# A nanobody against a WG repeat protein from Bacillales

The surface this nanobody covers on its target, a WG repeat-containing protein from Bacillales, combines a hydrophobic patch with a loop that offers a phenylalanine ring and several backbone hydrogen-bonding groups. Acidic side chains and an arginine lie around the edges.

Target sequence: MKLYFQNEYLGEIQGASVEGMWMNGRIIPSKNMNRFKDFFAEIVNEESGFAEIDDKEGWLEEDNWFVVDKENGRRGICLPAIYHDGEINWRWR

Starting nanobody: DVQLVESGGGLVQPGGSLRLSCAASGFTIIINNMGWFRQAPGKEREFIGAIERLGGSAYYADSEQGRFTISRDNSKNTLYLQMNSLRPEDTAVYYCAKSRQIRSISPAPEDYGYWGQGTLVTVSS

Modelled complex:
């Protein structure tokens, strides 16, 4: 499975599994992920949810996030959580 | 400045419906677990339900399952509570709240750090 923001490839998701309504896996990031790393670090920060995110580029817009799978094609997702250790969690939209 | 402002309360007859809104400022709703609570006169604050961050599921107290729906509009930074089939015992001040925690949903009011001032819902004939 491959993670996209709009048409921008962000990395390959490996070991995808289902737990309830959640998909779980580990992401091997592409170079394009580098500009999103601070954003995801803020999103998953355990000590604070006080971030006021200036969403000029539509990073908070759920319609912009996709997973591409060879068998199932391009599928919309909710905003994913991506952790420091490479863990990724998402829900299908 | 973190602020939550509830609206949409009012007088409704039994069997009626209301949609409550919770406008948030000073933080981003989608990256937080958010809850709805209510407090009837002379009672403790009661958990109604919560919605998980990052497109997660809504979770409801057993007593409210099936009548209430929590949703959000991330573009408006707003949380909603749709209440259907209202009964006189639903009369209360309704509060939205921002969780202190990002990893889990909690029904305990002490796990919520920021609260709105509430909106009054009165269900009476």
């Amino acid at each position: 499975m491959k993670l996209y923001f709009q048409n921008e490839y962000l990395g390959e998701i490996q070991g995808a599994s289902v737990e309830g309504m959640w998909m779980n896996g580990r992401i091997i990031p592409s170079k394009n992920m580098n500009r999103f790393k601070d954003f995801f670090a803020e999103i998953v920060n355990e000590e604070s949810g006080f971030a006021e995110i200036d969403d000029k580029e539509g990073w908070l817009e759920e319609d912009n996030w996709f997973v591409v799978d060879k068998e199932n094609g391009r599928r919309g997702i909710c905003l994913p959580a991506i952790y420091h250790d490479g863990e990724i969690n998402w829900r299908w939209r | 400045d973190v602020q939550l402002v509830e609206s949409g309360g009012g007088l409704v007859q039994p069997g009626g419906s209301l949609r409550l809104s919770c406008a948030a400022s000073g933080f981003t709703i989608i990256i937080n677990n958010m809850g709805w609570f209510r407090q009837a006169p002379g009672k403790e604050r009661e958990f109604i339900g919560a919605i998980e961050r990052l497109g997660g599921s809504a979770y409801y107290a057993d007593s409210e399952q099936g009548r209430f729906t929590i949703s959000r509009d991330n573009s408006k930074n707003t949380l909603y509570l749709q209440m259907n089939s209202l009964r006189p015992e639903d009369t209360a001040v309704y509060y939205c709240a921002k969780s202190r925690q990002i990893r889990s949903i909690s029904p305990a009011p002490e796990d919520y750090g920021y609260w709105g001032q509430g909106t009054l819902v009165t269900v009476s004939s």

All structures and binding outcomes described here come from computation, and none from experiment. Residues are numbered sequentially along each chain, without an antibody numbering scheme.

At the start, binder V2, F27, K98 and Y114 gather around target F50. Of the three binding loops, CDR1 hydrogen-bonds to the nearby target backbone, CDR2 covers target I43, L79 and A81, and CDR3 reaches target V44 and E46. Each mutant is made from, and compared with, the reference: the best design so far, initially the starting nanobody.

## The phenylalanine loop and the hydrophobic patch

The substitution K98->Q removes the charge from a CDR3 residue that rests against target F50. Predicted binding is essentially unchanged, and the reference stays. The glutamine hydrogen-bonds to the backbone of target G49, while binder T28 loses a hydrogen bond to the backbone of target A51, so gain and loss may cancel.

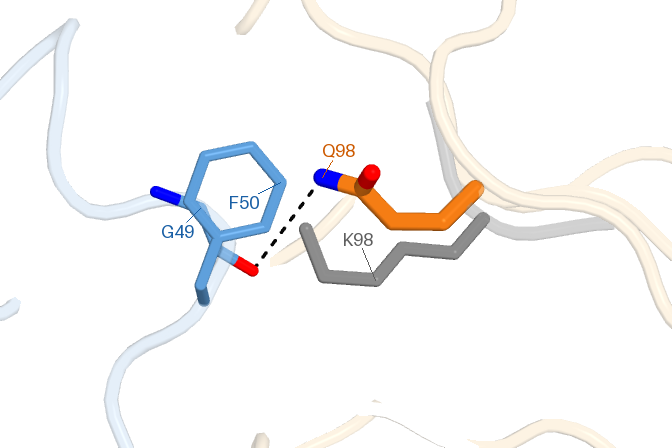
K98->Q beside target G49 and F50, with the old side chain gray, the new one orange and target residues blue. Each close-up shows one of several predicted models, with close polar atoms joined by dashes; the text counts only contacts that most of the models share.

The next mutant combines R53->A, L54->F, S57->T and Y114->I. In the reference, R53 hydrogen-bonds to the backbone of target I43, L54 lies on target I43, L79 and A81, S57 hydrogen-bonds to target R91, and Y114 touches target F50. Predicted binding is weaker. The mutant cannot be placed reliably on the target; a rigid ring at 54 may fit the patch poorly, but any of the substitutions could contribute.

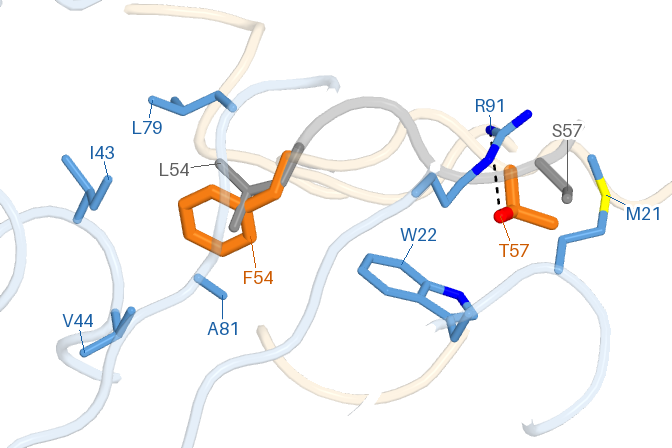
L54->F and S57->T with target W22, I43, L79, A81 and R91.

I30->L and I102->V alter a CDR1 residue that grazes target L60 and E62 and a CDR3 residue that sits against target V44 and E46. Predicted affinity is about the same, and neither is kept. L30 only brushes target L60, and V102 retains target E46 while releasing V44, suggesting that small aliphatic changes matter little here.

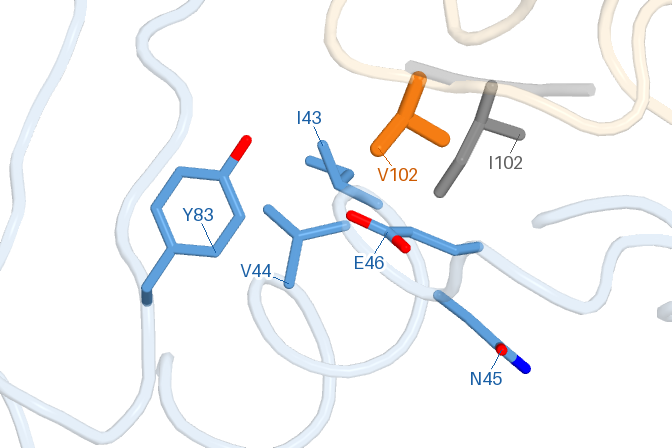
I102->V near target V44, E46 and Y83.

## Where CDR1 and CDR3 meet the acidic edges

I30->Y puts an aromatic ring at the same loosely engaged CDR1 position, and S104->H replaces a CDR3 serine with no lasting target contact. Computed binding goes up, and this mutant becomes the reference. Y30 hydrogen-bonds to target E62 and lies against E62 and L79, although binder T28 and N32 lose hydrogen bonds to the backbone of target A51 and G49, respectively. Tyrosine plausibly suits a spot where a carboxylate adjoins a hydrophobic side chain. H104 has no steady partner in this model, but its share cannot be separated.

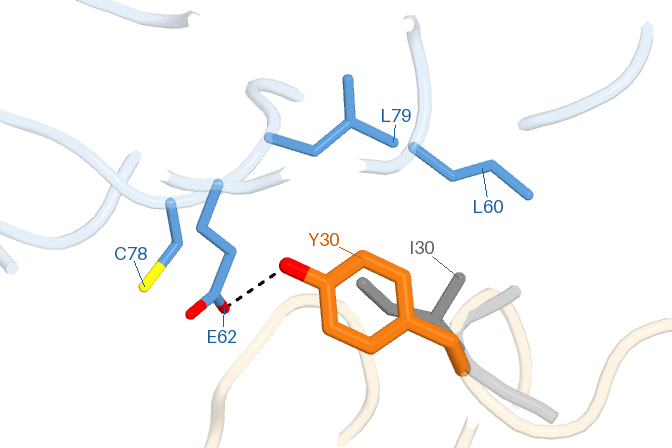
I30->Y among target L60, E62, C78 and L79.

Y30->I takes that tyrosine away again, together with R100->S, I102->G and R103->S. In the reference, R100 skims target E46, I102 contacts target V44, E46 and Y83, and R103 leans on target Y83 while forming a salt bridge with E87. Predicted binding is reduced. The nanobody shifts: I30 touches only target L79, S100 and G102 have no stable contacts, and S103 scarcely reaches target E46. The earlier CDR1 hydrogen bonds return, but apparently cannot make up for the combined losses.

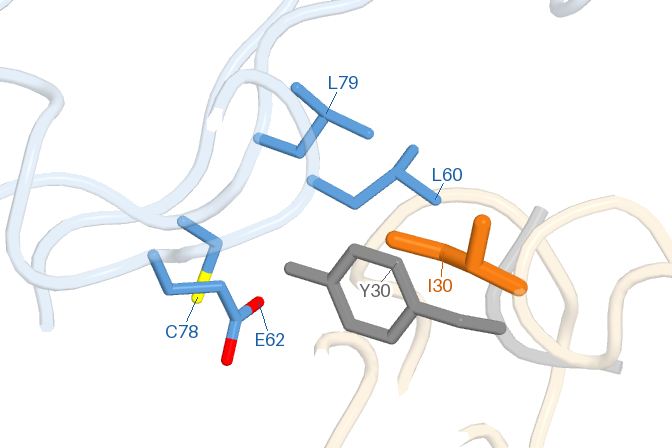
Y30->I with target L60, E62, C78 and L79.

R53->A and K98->Q reappear, now with Q101->L and I105->V. R53 contacts target I43 and hydrogen-bonds to its backbone, K98 meets target F50, and neither Q101 nor I105 engages the target consistently. Predicted affinity is higher, and all four substitutions pass into the reference.

The new side chains touch little: A53, Q98 and L101 brush target R91, F50 and E46, respectively, and V105 stays clear. Elsewhere, the L54 backbone gains a hydrogen bond to target R91 and R100 bonds to the backbone of target I43 and N45, while I102 leaves target E46. Removing the long arginine at 53 may let R100 take its place at target I43, though no substitution is isolated here.

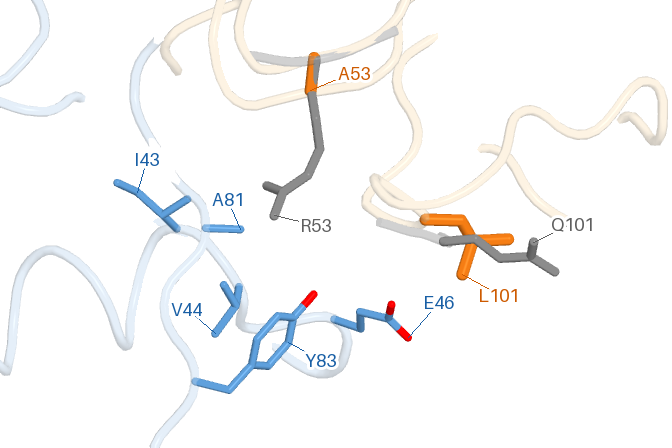
R53->A and Q101->L near target I43, V44, E46, A81 and Y83.

## Along CDR1 and its neighboring loops

N32->F enlarges a CDR1 residue that has no persistent target contact in this reference. Computed binding goes down. F32 reaches target F50, but binder R100 loses its hydrogen bond to the backbone of target I43. The ring may be intruding on an occupied site, so that an added hydrophobic contact costs more than it brings.

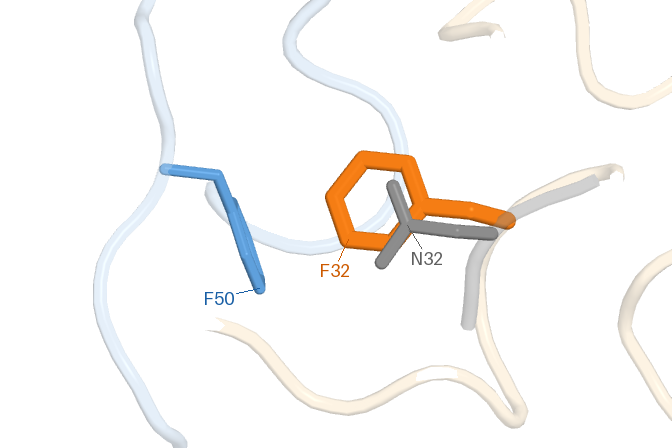
N32->F beside target F50.

I31->Y and R103->L replace an isoleucine resting on target I43 and an arginine paired with target E87. Predicted binding is much weaker, and no dependable arrangement of the complex emerges. Leucine cannot form the salt bridge, and tyrosine may be too large for position 31; either or both could be responsible.

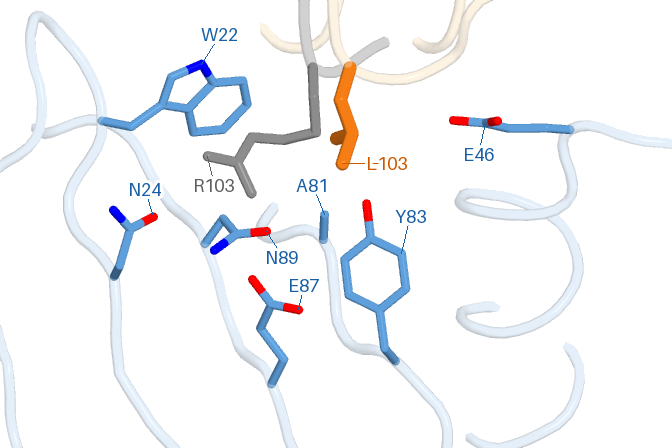
R103->L, laid onto the reference pose, with target W22, E46, Y83 and E87.

I31->A, made alone, shortens the side chain that meets target I43. The result is lower predicted affinity. A31 contacts target F50 instead, and binder T28 also gains contact with that ring. A methyl group probably lacks the reach to cover target I43 as isoleucine does.

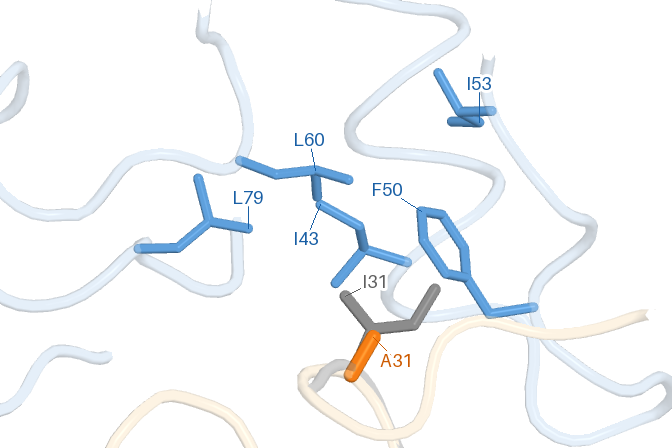
I31->A among target I43, F50, I53, L60 and L79.

In CDR2, G55->A adds a methyl group to a residue in only glancing contact with target E62, C78 and R91. Computed binding goes down sharply, and the model gives no trustworthy placement. Such light contacts do not explain the loss. Glycine may allow a backbone turn or a close approach that alanine cannot.

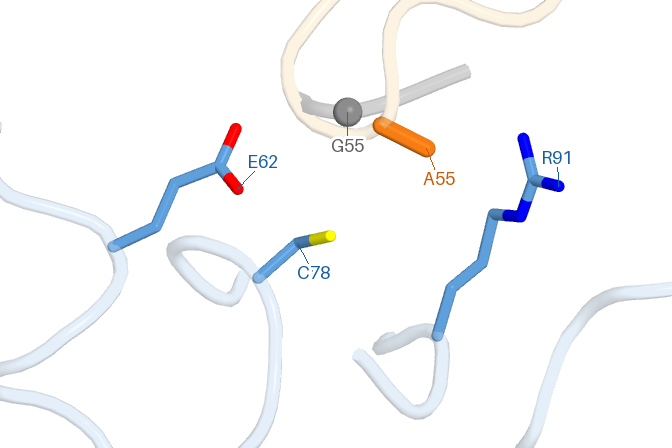
G55->A next to target E62, C78 and R91.

F27->M exchanges a CDR1 ring lying against target F50 for a flexible nonpolar chain. Predicted binding holds roughly level, and the reference keeps F27. Methionine also contacts target F50, which suggests that hydrophobic bulk matters more here than aromaticity.

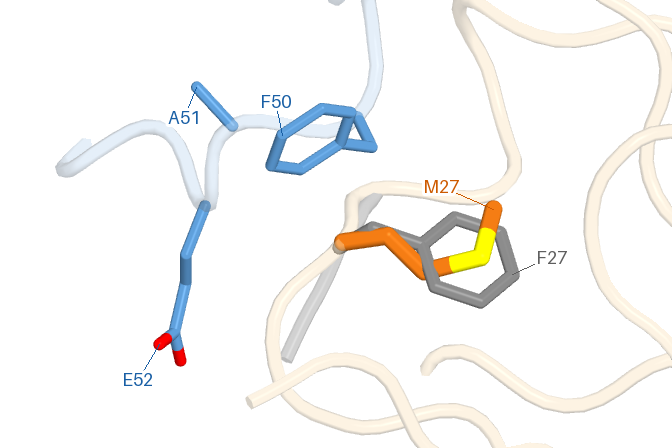
F27->M with target F50, A51 and E52.

Another mutant joins G26->I, F27->L, I31->M and L54->Y. G26 shares a backbone hydrogen bond with target E52, F27 touches target F50, and I31 touches target I43. L54 nestles among target W22, I43, L79 and A81, with its backbone bonded to R91. Predicted affinity is far lower, and the binding geometry is unresolved. As with the earlier phenylalanine, an aromatic residue at 54 may be a poor fit, but both cases include other substitutions.

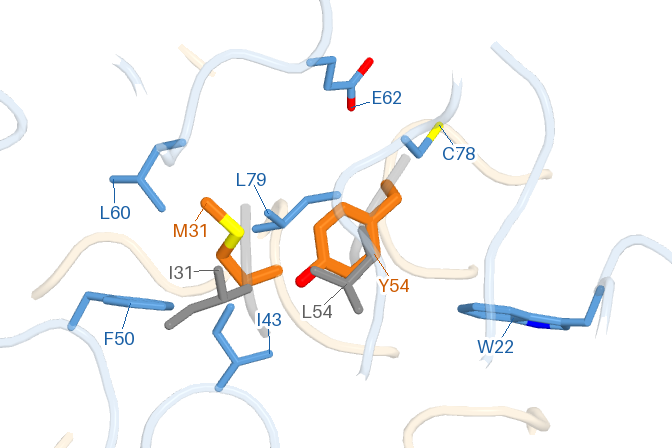
L54->Y and I31->M with target W22, I43, F50 and L79.

Y30->K, R100->S, L101->G and R103->G span CDR1 and CDR3. Y30 contacts and hydrogen-bonds to target E62 and L79, the latter through the target's backbone. R100 bonds to the backbone of target I43 and N45 and lies along E46 and F50, L101 grazes target E46, and R103 pairs with target E87. Predicted binding is greatly reduced, with no credible model of the complex. Losing the tyrosine and both arginines probably removes too much at once, even though lysine could in principle pair with target E62.

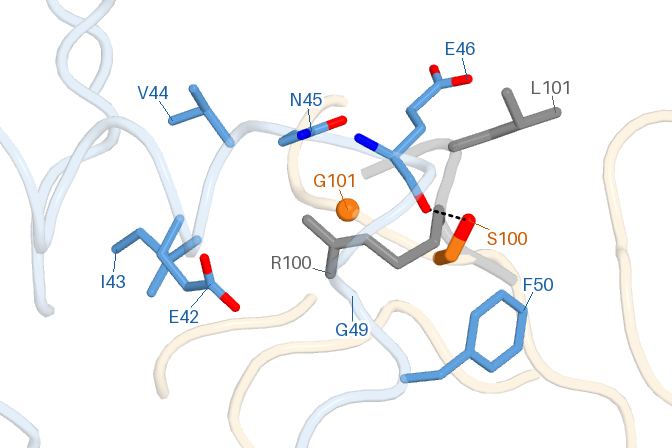
R100->S and L101->G near target I43, N45, E46 and F50.

## The CDR2 and CDR3 side of the interface

G26->F and A53->Y put rings in place of a glycine backbone-bonded to target E52 and an alanine that just reaches target R91. The mutant has weaker predicted binding. F26 merely skims target F50, A51 and E52, while Y53 settles on target W22. Hydrogen bonds from L54 to target R91 and from R100 to target I43 and N45 disappear. These bonds arrived in a mutant with R53->A, so bulk at 53 may oppose them, although the lost bond at 26 could also matter.

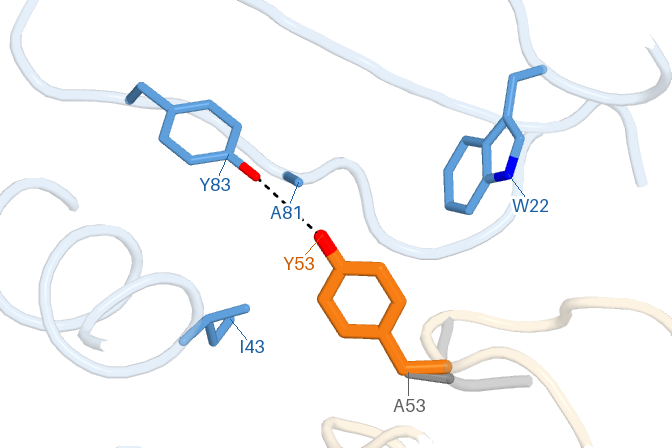
A53->Y with target W22, I43, A81 and Y83.

N32->V and R100->S change an asparagine without a steady partner and the arginine that holds the backbone of target I43 and N45. Predicted affinity is lower. V32 lightly touches target G49, and S100 contacts target E46 and hydrogen-bonds to its backbone. Serine seems too short to reproduce the arginine's contacts, though the valine may share the cost.

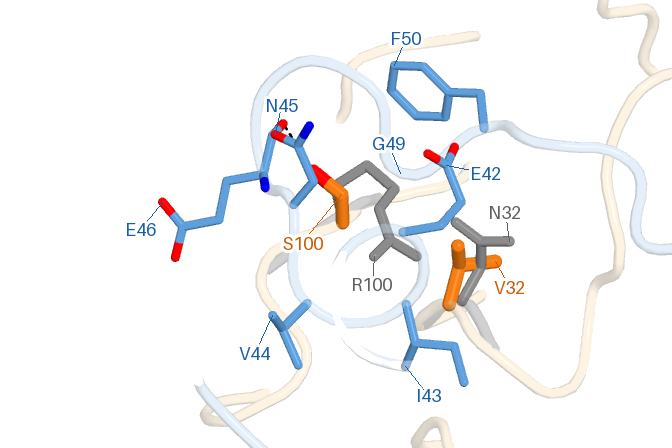
R100->S and N32->V near target I43, N45, E46, G49 and F50.

L54->K, on its own, replaces the leucine lying among target W22, I43, L79 and A81. Computed binding goes down steeply, and the nanobody's position becomes uncertain. The likely reason is that burying a charged amine against a nonpolar patch strips it of water without supplying a partner.

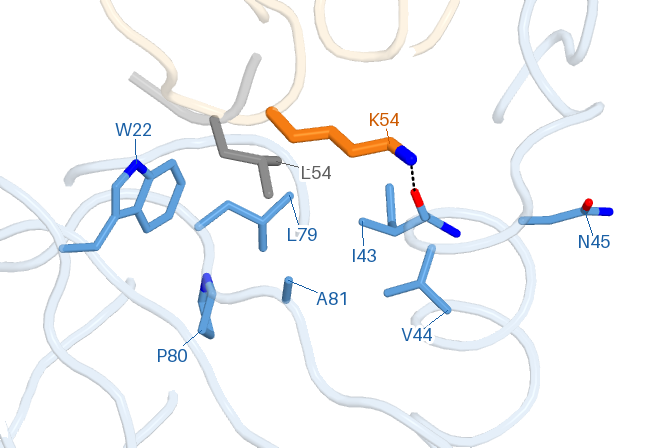
L54->K among target W22, I43, L79 and A81.

A108->P alters a CDR3 residue that makes no sustained contact with the target. Predicted binding is improved, and the proline joins the reference. P108 also stays off the target, but R103 gains a salt bridge to target D85 and a hydrogen bond from its backbone to target Y83, and R100 meets target S48. Packing is lost between binder E52 and target R91 and between L54 and target I43. Because proline restricts the backbone, it may favor a CDR3 shape that presents the arginines well.

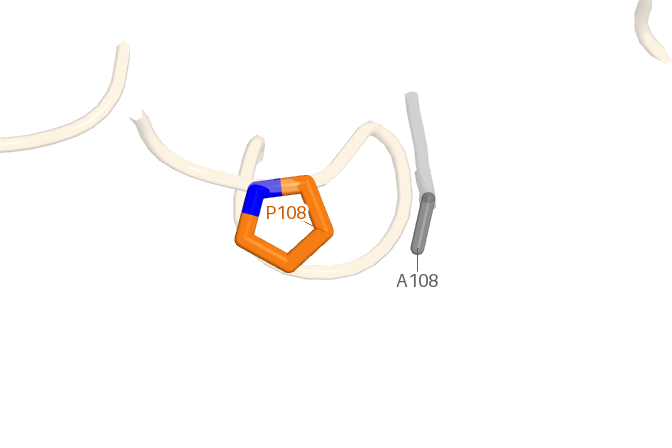
A108->P, with the old binder laid onto the new pose and no target residue close enough to be drawn.

G56->D and Y114->N replace a CDR2 glycine at the fringe of target R91 and a CDR3 tyrosine against target F50. Predicted binding is weaker. D56 lies near the like-charged target E62, while N114 still touches target F50. L54 trades target W22 for I43, and R103 loses its backbone bond to target Y83. Charge repulsion and a smaller side chain at 114 are both plausible causes.

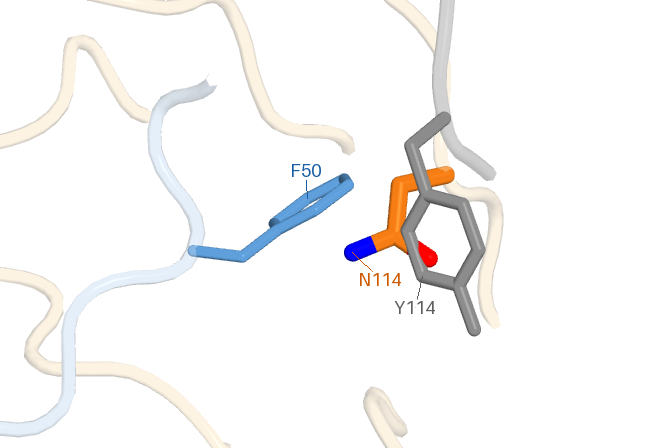
Y114->N beside target F50.

## The interface as a whole

The best design overall is the reference that ends with A108->P, carrying I30->Y, R53->A, K98->Q, Q101->L, S104->H and I105->V as well. Its predicted binding is far stronger than that of the start, and its interface is modelled with confidence.

Final sequence: DVQLVESGGGLVQPGGSLRLSCAASGFTIYINNMGWFRQAPGKEREFIGAIEALGGSAYYADSEQGRFTISRDNSKNTLYLQMNSLRPEDTAVYYCAQSRLIRHVSPPPEDYGYWGQGTLVTVSS

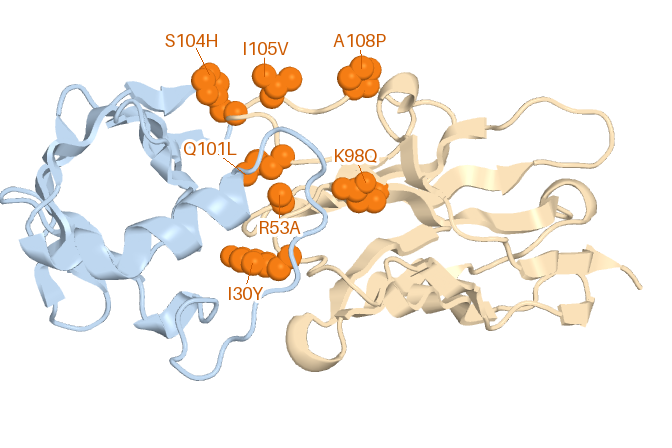
The final complex, with the target pale blue, the binder pale orange and side chains that differ from the start as orange spheres.

The predictions favor aliphatic side chains on the hydrophobic patch: binder L54 on target W22, L79 and A81, and binder I31 on target I43. Beside them, binder Y30 offers both a ring and a hydroxyl where target L79 meets E62. Target F50 is enclosed by binder V2, F27, Q98 and Y114, with methionine tolerated at 27, while binder T28 and N32 hydrogen-bond to the neighboring target backbone.

Around this core, the predictions favor complementary polar groups. Binder E52 and the backbone at 53 and 54 engage target R91. Binder R100 lies along target E46 and S48, and binder R103 forms salt bridges with target E46, D85 and E87. In the final model, binder H104 also hydrogen-bonds to target E19 and E87 and rests on W22 and N24. Loop shape appears to count too, with glycine preferred at 55, proline at 108 and, less certainly, alanine at 53.

Single substitutions argue against lysine at binder position 54, even a methyl group at 55, truncation at 31 and a phenyl ring at 32. Combined mutants suggest, more tentatively, avoiding aromatic residues at 31 or 54, bulk at 26, an acid at 56, and the loss of the arginines at 100 and 103.